# Reading a nanobody's interface with ribosomal protein bS16

The target is bS16, a protein of the bacterial small ribosomal subunit. Its site spans helices and strands where lysines mingle with leucines and isoleucines.

Target sequence: MVKIRLSRYGTKKRPFYKMVVADSRFSRNGRFIERIGYFNPIAKGKSEKLKLDLKRIKYWIDQGAQMSERTKKLIKSINKKEAIL

Starting nanobody: EVQLVESGGGLVQPGGSLRLSCAASGFTEDPLSMSWVRQAPGKGLEWVATIYSYIGDIDYVDSVKGRFTISRDNAKKSLYLQMNSLRAEDTAVYYCAALGNDISDPYRLYDYRGQGTLVTVSS

A model of the two together, with the target as the first chain:
């Protein structure tokens, strides 16, 4: 089964995540098929905190890939807020 | 160039229903999310509902849960808001909004917003 999930990189004190497509039988931080984004939880100011390749995400979802709950929660955290215009 | 055009607003009695539409054009890929936000007279913007294009989840502000339904027609690239059991406090200009694929601040503003459509709920 192919999943879209977060793969941890960086150090224990400075985590950095890649959003990857992987076979669910692979280890979480091991082999993956394709990287489709990243998340830097400690980014500050104008540094990019989250970037997603939406074209590749759509492709893999259309092929039946399932998104992990952590990945869904991350995506929802960026849009679920009150408007501040 | 991206354009969002809202329609479907109008005058309705309390307890009534309206369906808002938002025609989206100019996106090379579907946005990460599409939302409805509203601004009541003399007030700031209030988030109403969001649909997440790639994960399919939907969120609503508590005050409209059970009364409003957000939906999207992927073929026509349209966003909808079905509003039932309308109340006077739902009177506002309703805006369609979208968030693109490059998010420097994940708790921040919508990249695109339309001109708005007025909903008036009054006897």
């Amino acid at each position: 089964m192919v999943k879209i999930r977060l793969s941890r990189y960086g150090t224990k004190k400075r985590p950095f995540y890649k959003m990857v497509v992987a076979d669910s039988r692979f280890s979480r931080n091991g082999r993956f098929i394709e990287r489709i984004g990243y998340f830097n939880p400690i980014a500050k100011g104008k540094s990019e905190k989250l970037k997603l390749d939406l074209k590749r995400i759509k492709y893999w979802i259309d092929q039946g890939a399932q998104m992990s709950e952590r990945t869904k929660k991350l995506i929802k955290s960026i849009n679920k807020k009150e408007a501040i215009l | 160039e991206v354009q969002l055009v809202e329609s479907g607003g109008g005058l309705v009695q309390p307890g009534g229903s309206l369906r808002l539409s938002c025609a989206a054009s100019g996106f090379t890929e579907d946005p990460l999310s599409m939302s409805w936000v509203r601004q009541a007279p003399g007030k700031g913007l209030e988030w109403v509902a969001t649909i997440y294009s790639y994960i399919g989840d939907i969120d609503y502000v508590d005050s409209v849960k059970g009364r409003f339904t957000i939906s999207r027609d992927n073929a026509k690239k349209s966003l909808y808001l079905q509003m039932n059991s309308l109340r006077a406090e739902d009177t506002a200009v309703y805006y369609c909004a979208a968030l693109g694929n490059d998010i420097s601040d994940p708790y921040r503003l919508y990249d695109y917003r339309g001109q708005g459509t007025l909903v008036t709920v009054s006897s």

Every structure and binding effect here is computed rather than measured. Numbering is sequential along each chain, and residues are the nanobody's unless marked as the target's. Each variant is compared with the baseline, the best design so far.

## Around the three CDR loops

D59 in CDR2 forms a salt bridge with target K76, and Y107 in CDR3 grazes target K49. How would D59S with Y107F change the interaction?

The pair is predicted to weaken it. No reliable pose emerges, so contacts cannot explain the loss, and neither edit can be singled out.

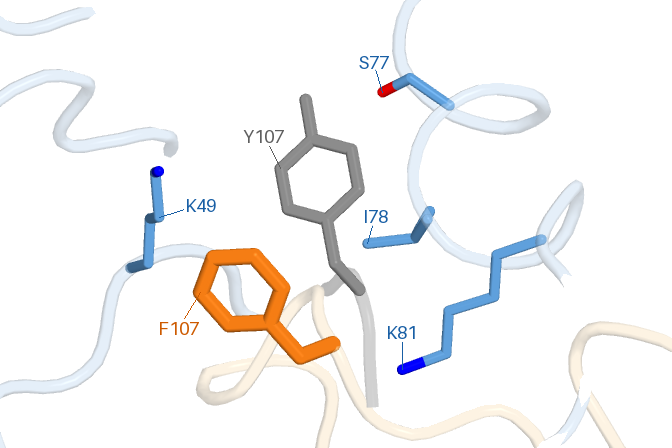
Y107F, laid onto the earlier pose near target K49, S77, I78 and K81, with the old side chain gray, the new orange and the target's residues blue. In every panel, a dashed line is a polar contact in that particular model; a bond that most other predictions lack is treated as absent in the text.

D30 in CDR1 brushes target L54, while D102 in CDR3 sits near the like charge of target E48. Is D30S with D102H better, worse or a tie?

Better, as modelled, and both edits join the baseline. S30 stays peripheral, H102 rests against target K51, and I103 gains a backbone hydrogen bond with target K49. Relief of charge repulsion may contribute, though the edits are not separated.

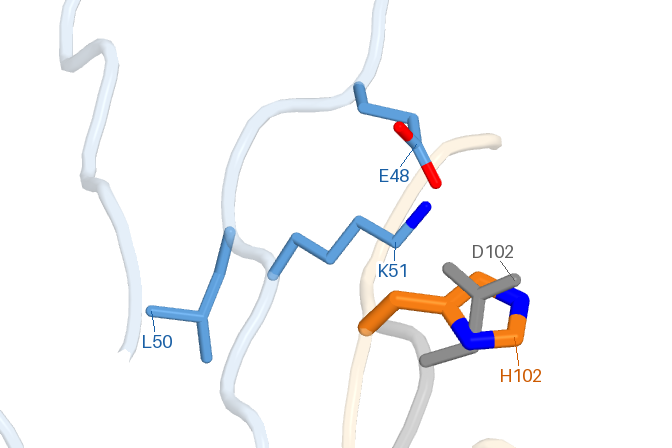
D102H beside target E48, L50 and K51.

In CDR3, N101 shares a backbone hydrogen bond with target L52 and touches target L54, while P106 meets target G45. Does N101Q with P106L make a stronger or weaker binder?

Neither: predicted binding is about level, and the baseline stays. Q101 keeps the same contacts, and L106 adds target K46, apparently to little effect.

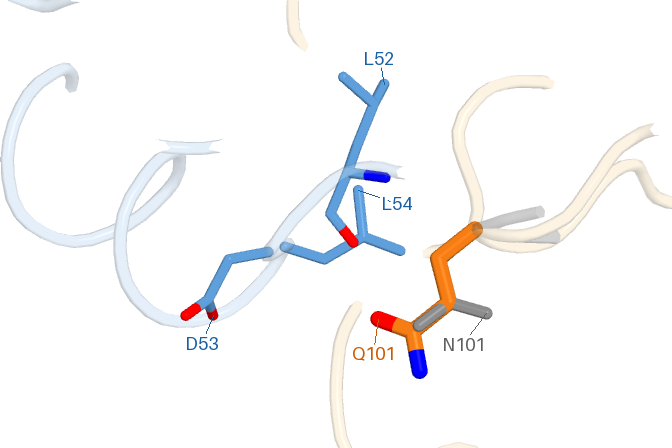
N101Q beside target L52, D53 and L54.

Y54 in CDR2 lies against target L54, I57 and K58. Is it true that Y54F would impair recognition?

True, the prediction is for poorer recognition. F54 keeps those contacts and adds target I61, so packing does not explain the loss. The missing hydroxyl may matter.

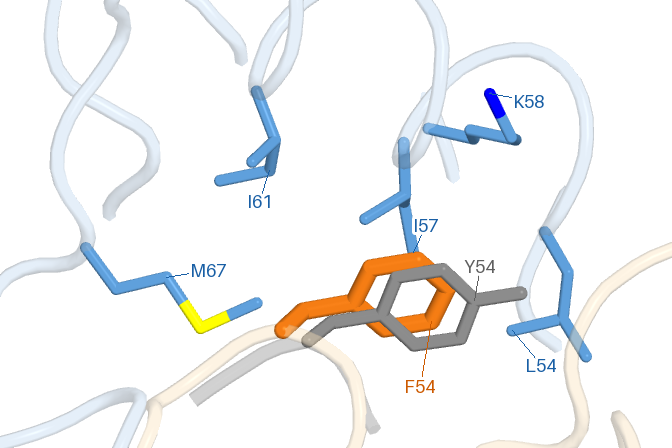
Y54F among target L54, I57, K58, I61 and M67.

## The target's last helix and its surroundings

L99 in CDR3 touches target N79. Is L99W bad news for binding?

No, predicted binding improves greatly, and W99 joins the baseline. It reaches target K46, L50, I78 and N79, probably because the broad indole spans a space leucine cannot. The pose shifts, bringing Y107 onto target I36 and G37, while S33 and T50 lose hydrogen bonds to target N79.

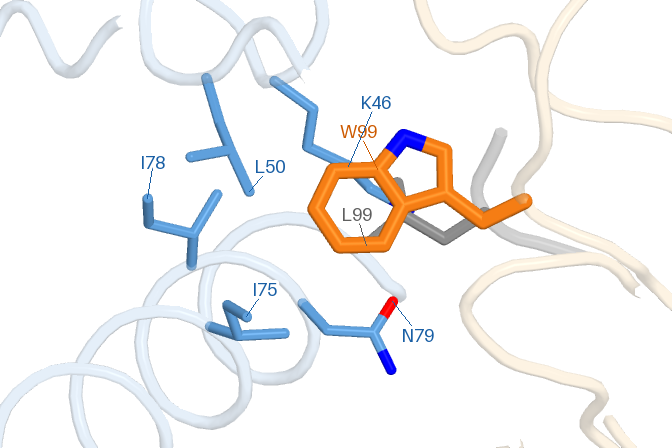
L99W among target K46, L50, I75, I78 and N79.

With W99 in that space, H102 has no steady contact. Does a variant with W99L and H102D retain less affinity?

Yes, far less is expected. L99 only skims target N79, D102 skims target L50 and K51, and the pose moves. Losing the indole is the likely main cause, given its effect alone.

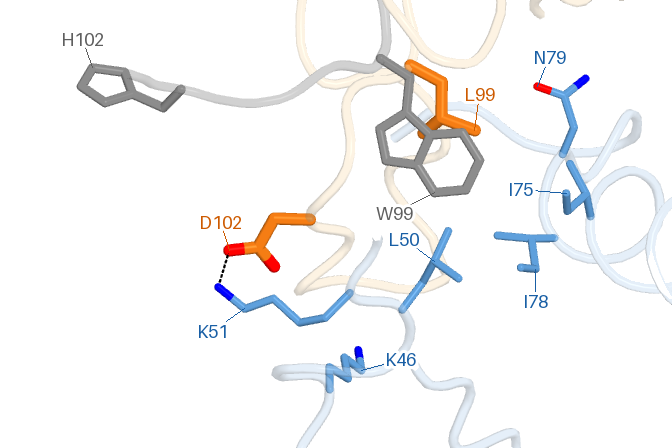
W99L and H102D with target K46, L50, K51, I75, I78 and N79.

D57 in CDR2 leans on target K76 and forms a salt bridge with it. How would D57S change the interaction?

Hardly at all in the prediction, so D57 stays. S57 hydrogen-bonds to the same lysine, which may compensate, although D59 also loses its bridge there.

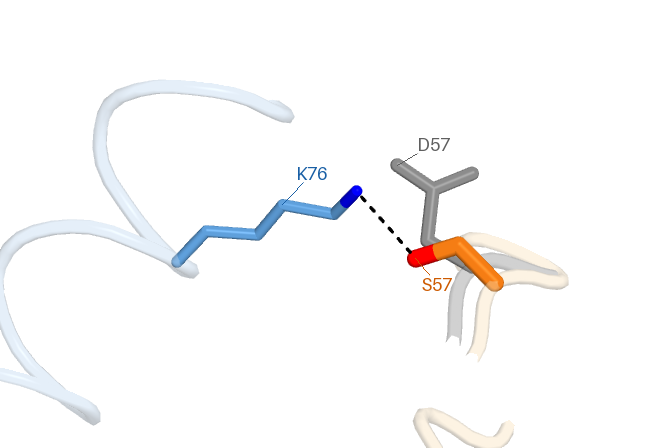
D57S beside target K76.

## The target's strands and neighboring helices

Y107 now lies against target I36, G37, Y38, K51 and D53 and pairs its backbone with target L52, while W99 spans target L50 and I78. Is W99N with Y107I better, worse or a tie?

Far worse, as computed. N99 hydrogen-bonds to target N79, I107 finds no lasting contact, and the pose shifts. A hydrogen bond seemingly cannot replace the packing of two rings.

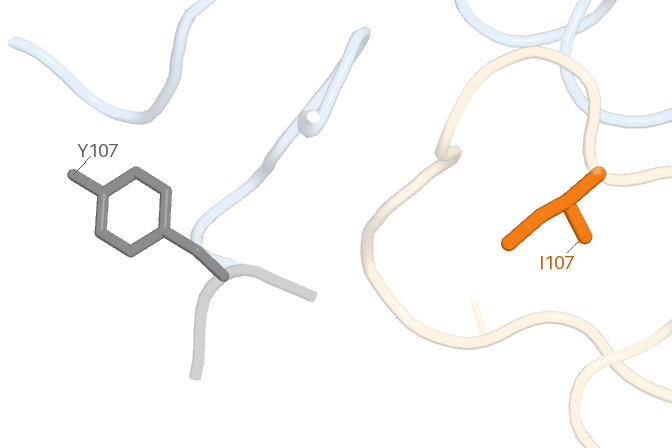
Y107I, with the old binder laid onto the new pose.

Y107L changes only the tyrosine lying across those strands. Is this variant a stronger or weaker binder?

Much weaker, by prediction. L107 makes no stable contact, the pose changes, and W99 loses target K46. Hydrophobicity alone appears insufficient where a flat ring can cover the strands.

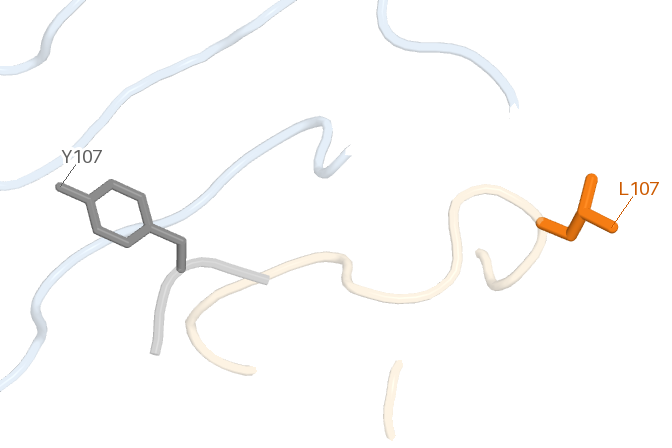
Y107L, with the old binder superimposed on the new pose.

R108 in CDR3 hydrogen-bonds to target S47 and forms a salt bridge with target E48. R108Y would impair recognition: true or false?

False; modelled recognition holds steady, and R108 is kept. Y108 touches target S47 and K51 and hydrogen-bonds to target E48, suggesting that the charge is replaceable.

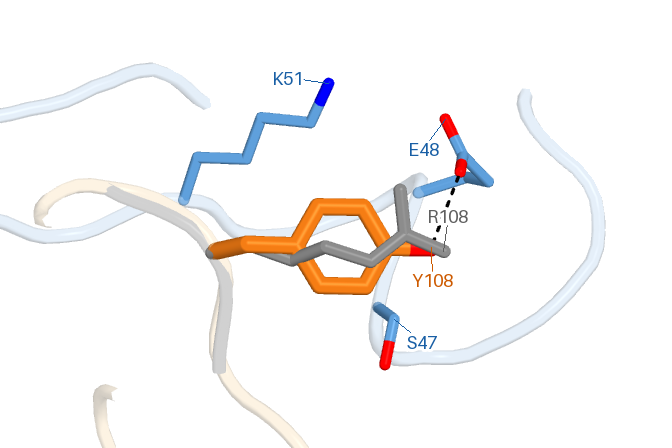
R108Y beside target S47, E48 and K51.

Y54 still rests on target L54, I57 and K58. Is Y54D bad news for binding?

Yes, predicted binding falls. D54 only grazes target I57, K58 and I61, and I55 loses target I75. Aspartate is probably too short and polar for this patch, though Y54F suggests that a ring alone is not enough either.

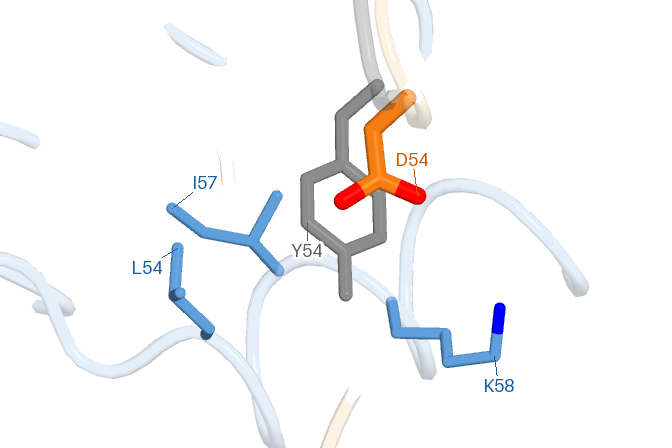
Y54D beside target L54, I57 and K58.

## CDR2 and the ends of CDR3

I55 in CDR2 contacts target K72 and I75, and W99 contacts target K46, L50, I78 and N79. Does I55L with W99L retain less affinity?

Yes, computed affinity drops sharply. L55 adds target M67 and K76, but L99 scarcely reaches target I78 and N79, and Y107 leaves target I36 as the pose shifts. The missing tryptophan probably dominates.

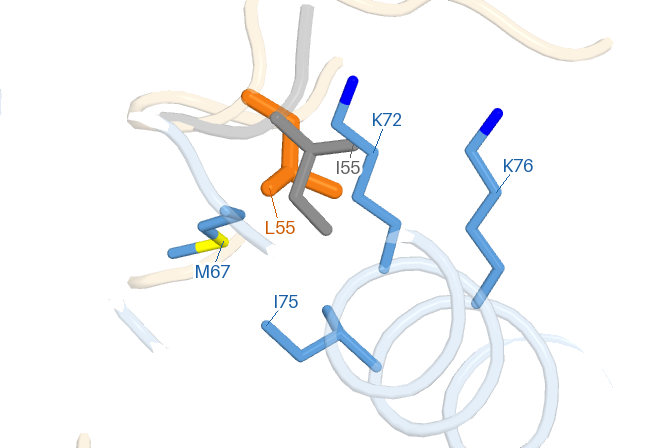
I55L among target M67, K72, I75 and K76.

P106 lightly touches target L52, D53 and L54, while W99 lies against target L50 and I78. How would W99L with P106G change the interaction?

It is expected to weaken greatly. G106 has no steady partner, L99 just brushes target N79, and Y107 leaves target I36 and G37 in a shifted pose. This resembles the other W99L variants, leaving glycine's own effect unknown.

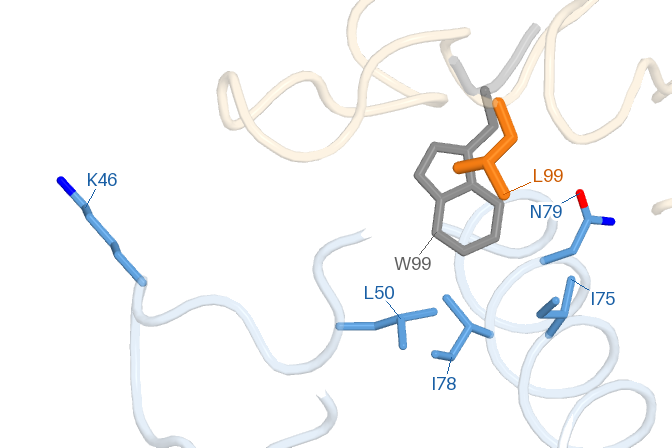
W99L among target K46, L50, I75, I78 and N79.

D111 in CDR3 forms a salt bridge with target K46. Is D111Y better, worse or a tie?

A predicted tie, so the baseline stands. Y111 hydrogen-bonds to the backbone of target I78 and meets target E82 and A83. Contacts lost by W99 and Y107 may offset these gains.

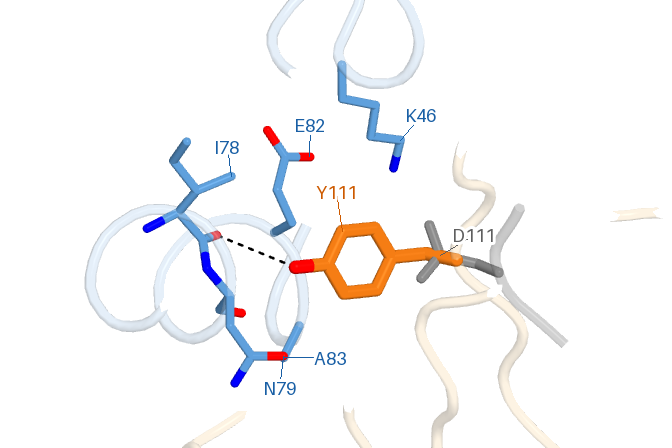
D111Y with target K46, I78, N79, E82 and A83.

## The middle of CDR3, with CDR1

N101 hydrogen-bonds to the backbone of target L52 and L54. Does N101F make a stronger or weaker binder?

Weaker, as modelled. F101 makes only glancing contact with target L54. The likely cost is those hydrogen bonds, which an amide can form and a phenyl ring cannot.

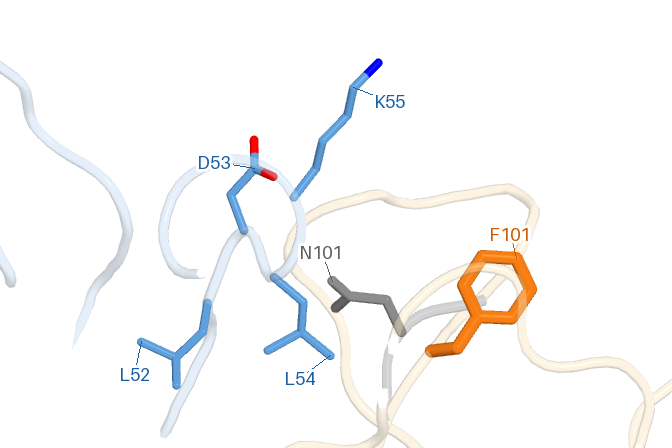
N101F beside target L52, D53, L54 and K55.

Y107 covers target I36, G37, Y38, K51 and D53. Is it true that Y107W would impair recognition?

No, predicted recognition stays about the same, and Y107 remains. W107 preserves those contacts and the backbone bond with target L52, so either aromatic ring seems to fit.

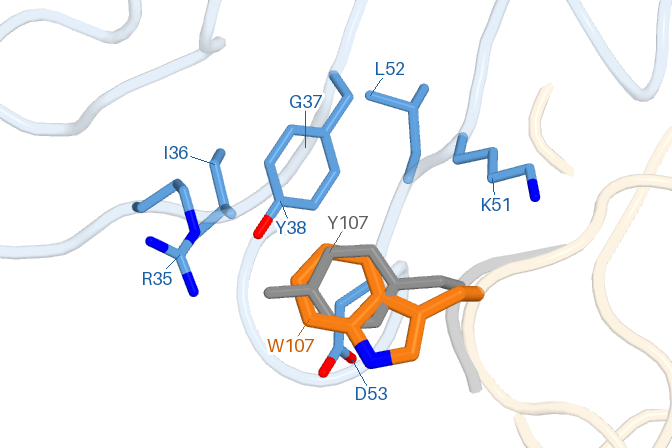
Y107W with target R35, I36, G37, Y38, K51, L52 and D53.

S33 in CDR1 hardly reaches target N79, while Y107 lies across the target's strands. Is S33R with Y107T bad news for binding?

Yes, the predicted loss is large. R33 hydrogen-bonds to target N79, but T107 has no lasting contact, the pose shifts, and W99 loses target K46 and L50. As with Y107L, removing the ring is a plausible cause; S33R is not tested alone.

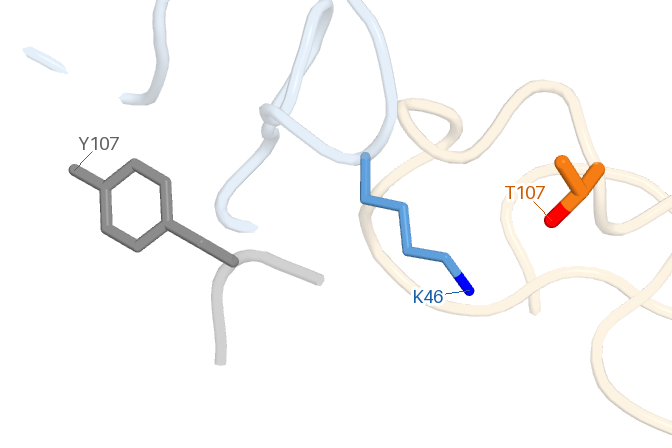
Y107T near target K46, with the old binder laid onto the new pose.

## The whole interface

The best design carries D30S, L99W and D102H. It is predicted to bind far better than the start, with moderate confidence in its modelled interface.

Final sequence: EVQLVESGGGLVQPGGSLRLSCAASGFTESPLSMSWVRQAPGKGLEWVATIYSYIGDIDYVDSVKGRFTISRDNAKKSLYLQMNSLRAEDTAVYYCAAWGNHISDPYRLYDYRGQGTLVTVSS

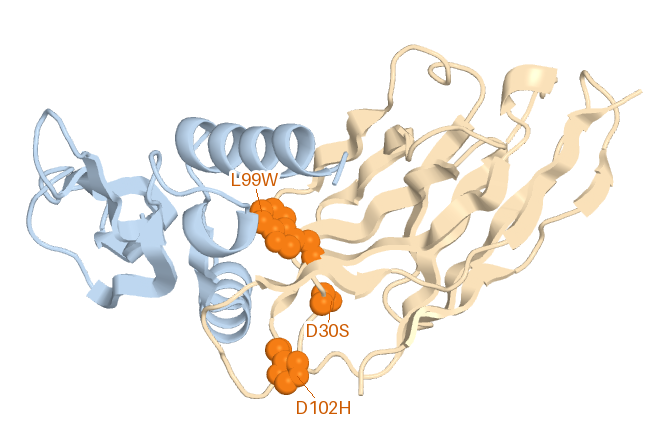
The final complex, with the target pale blue, the binder pale orange and side chains that differ from the start as orange spheres.

The predictions favor two aromatic anchors in CDR3: tryptophan at 99, against target K46, L50, I78 and N79, and tyrosine or tryptophan at 107, across the target's strands. They appear to hold the pose together. Supporting them are a hydrogen-bonding amide at 101, facing the backbone of target L52 and L54, and tyrosine at 54, against target L54, I57 and K58.

Positions 57, 108 and 111 look more forgiving, since each can trade a salt bridge for other polar contacts. The predictions argue against smaller, nonaromatic side chains at 99 or 107, phenylalanine at 101, and phenylalanine or aspartate at 54.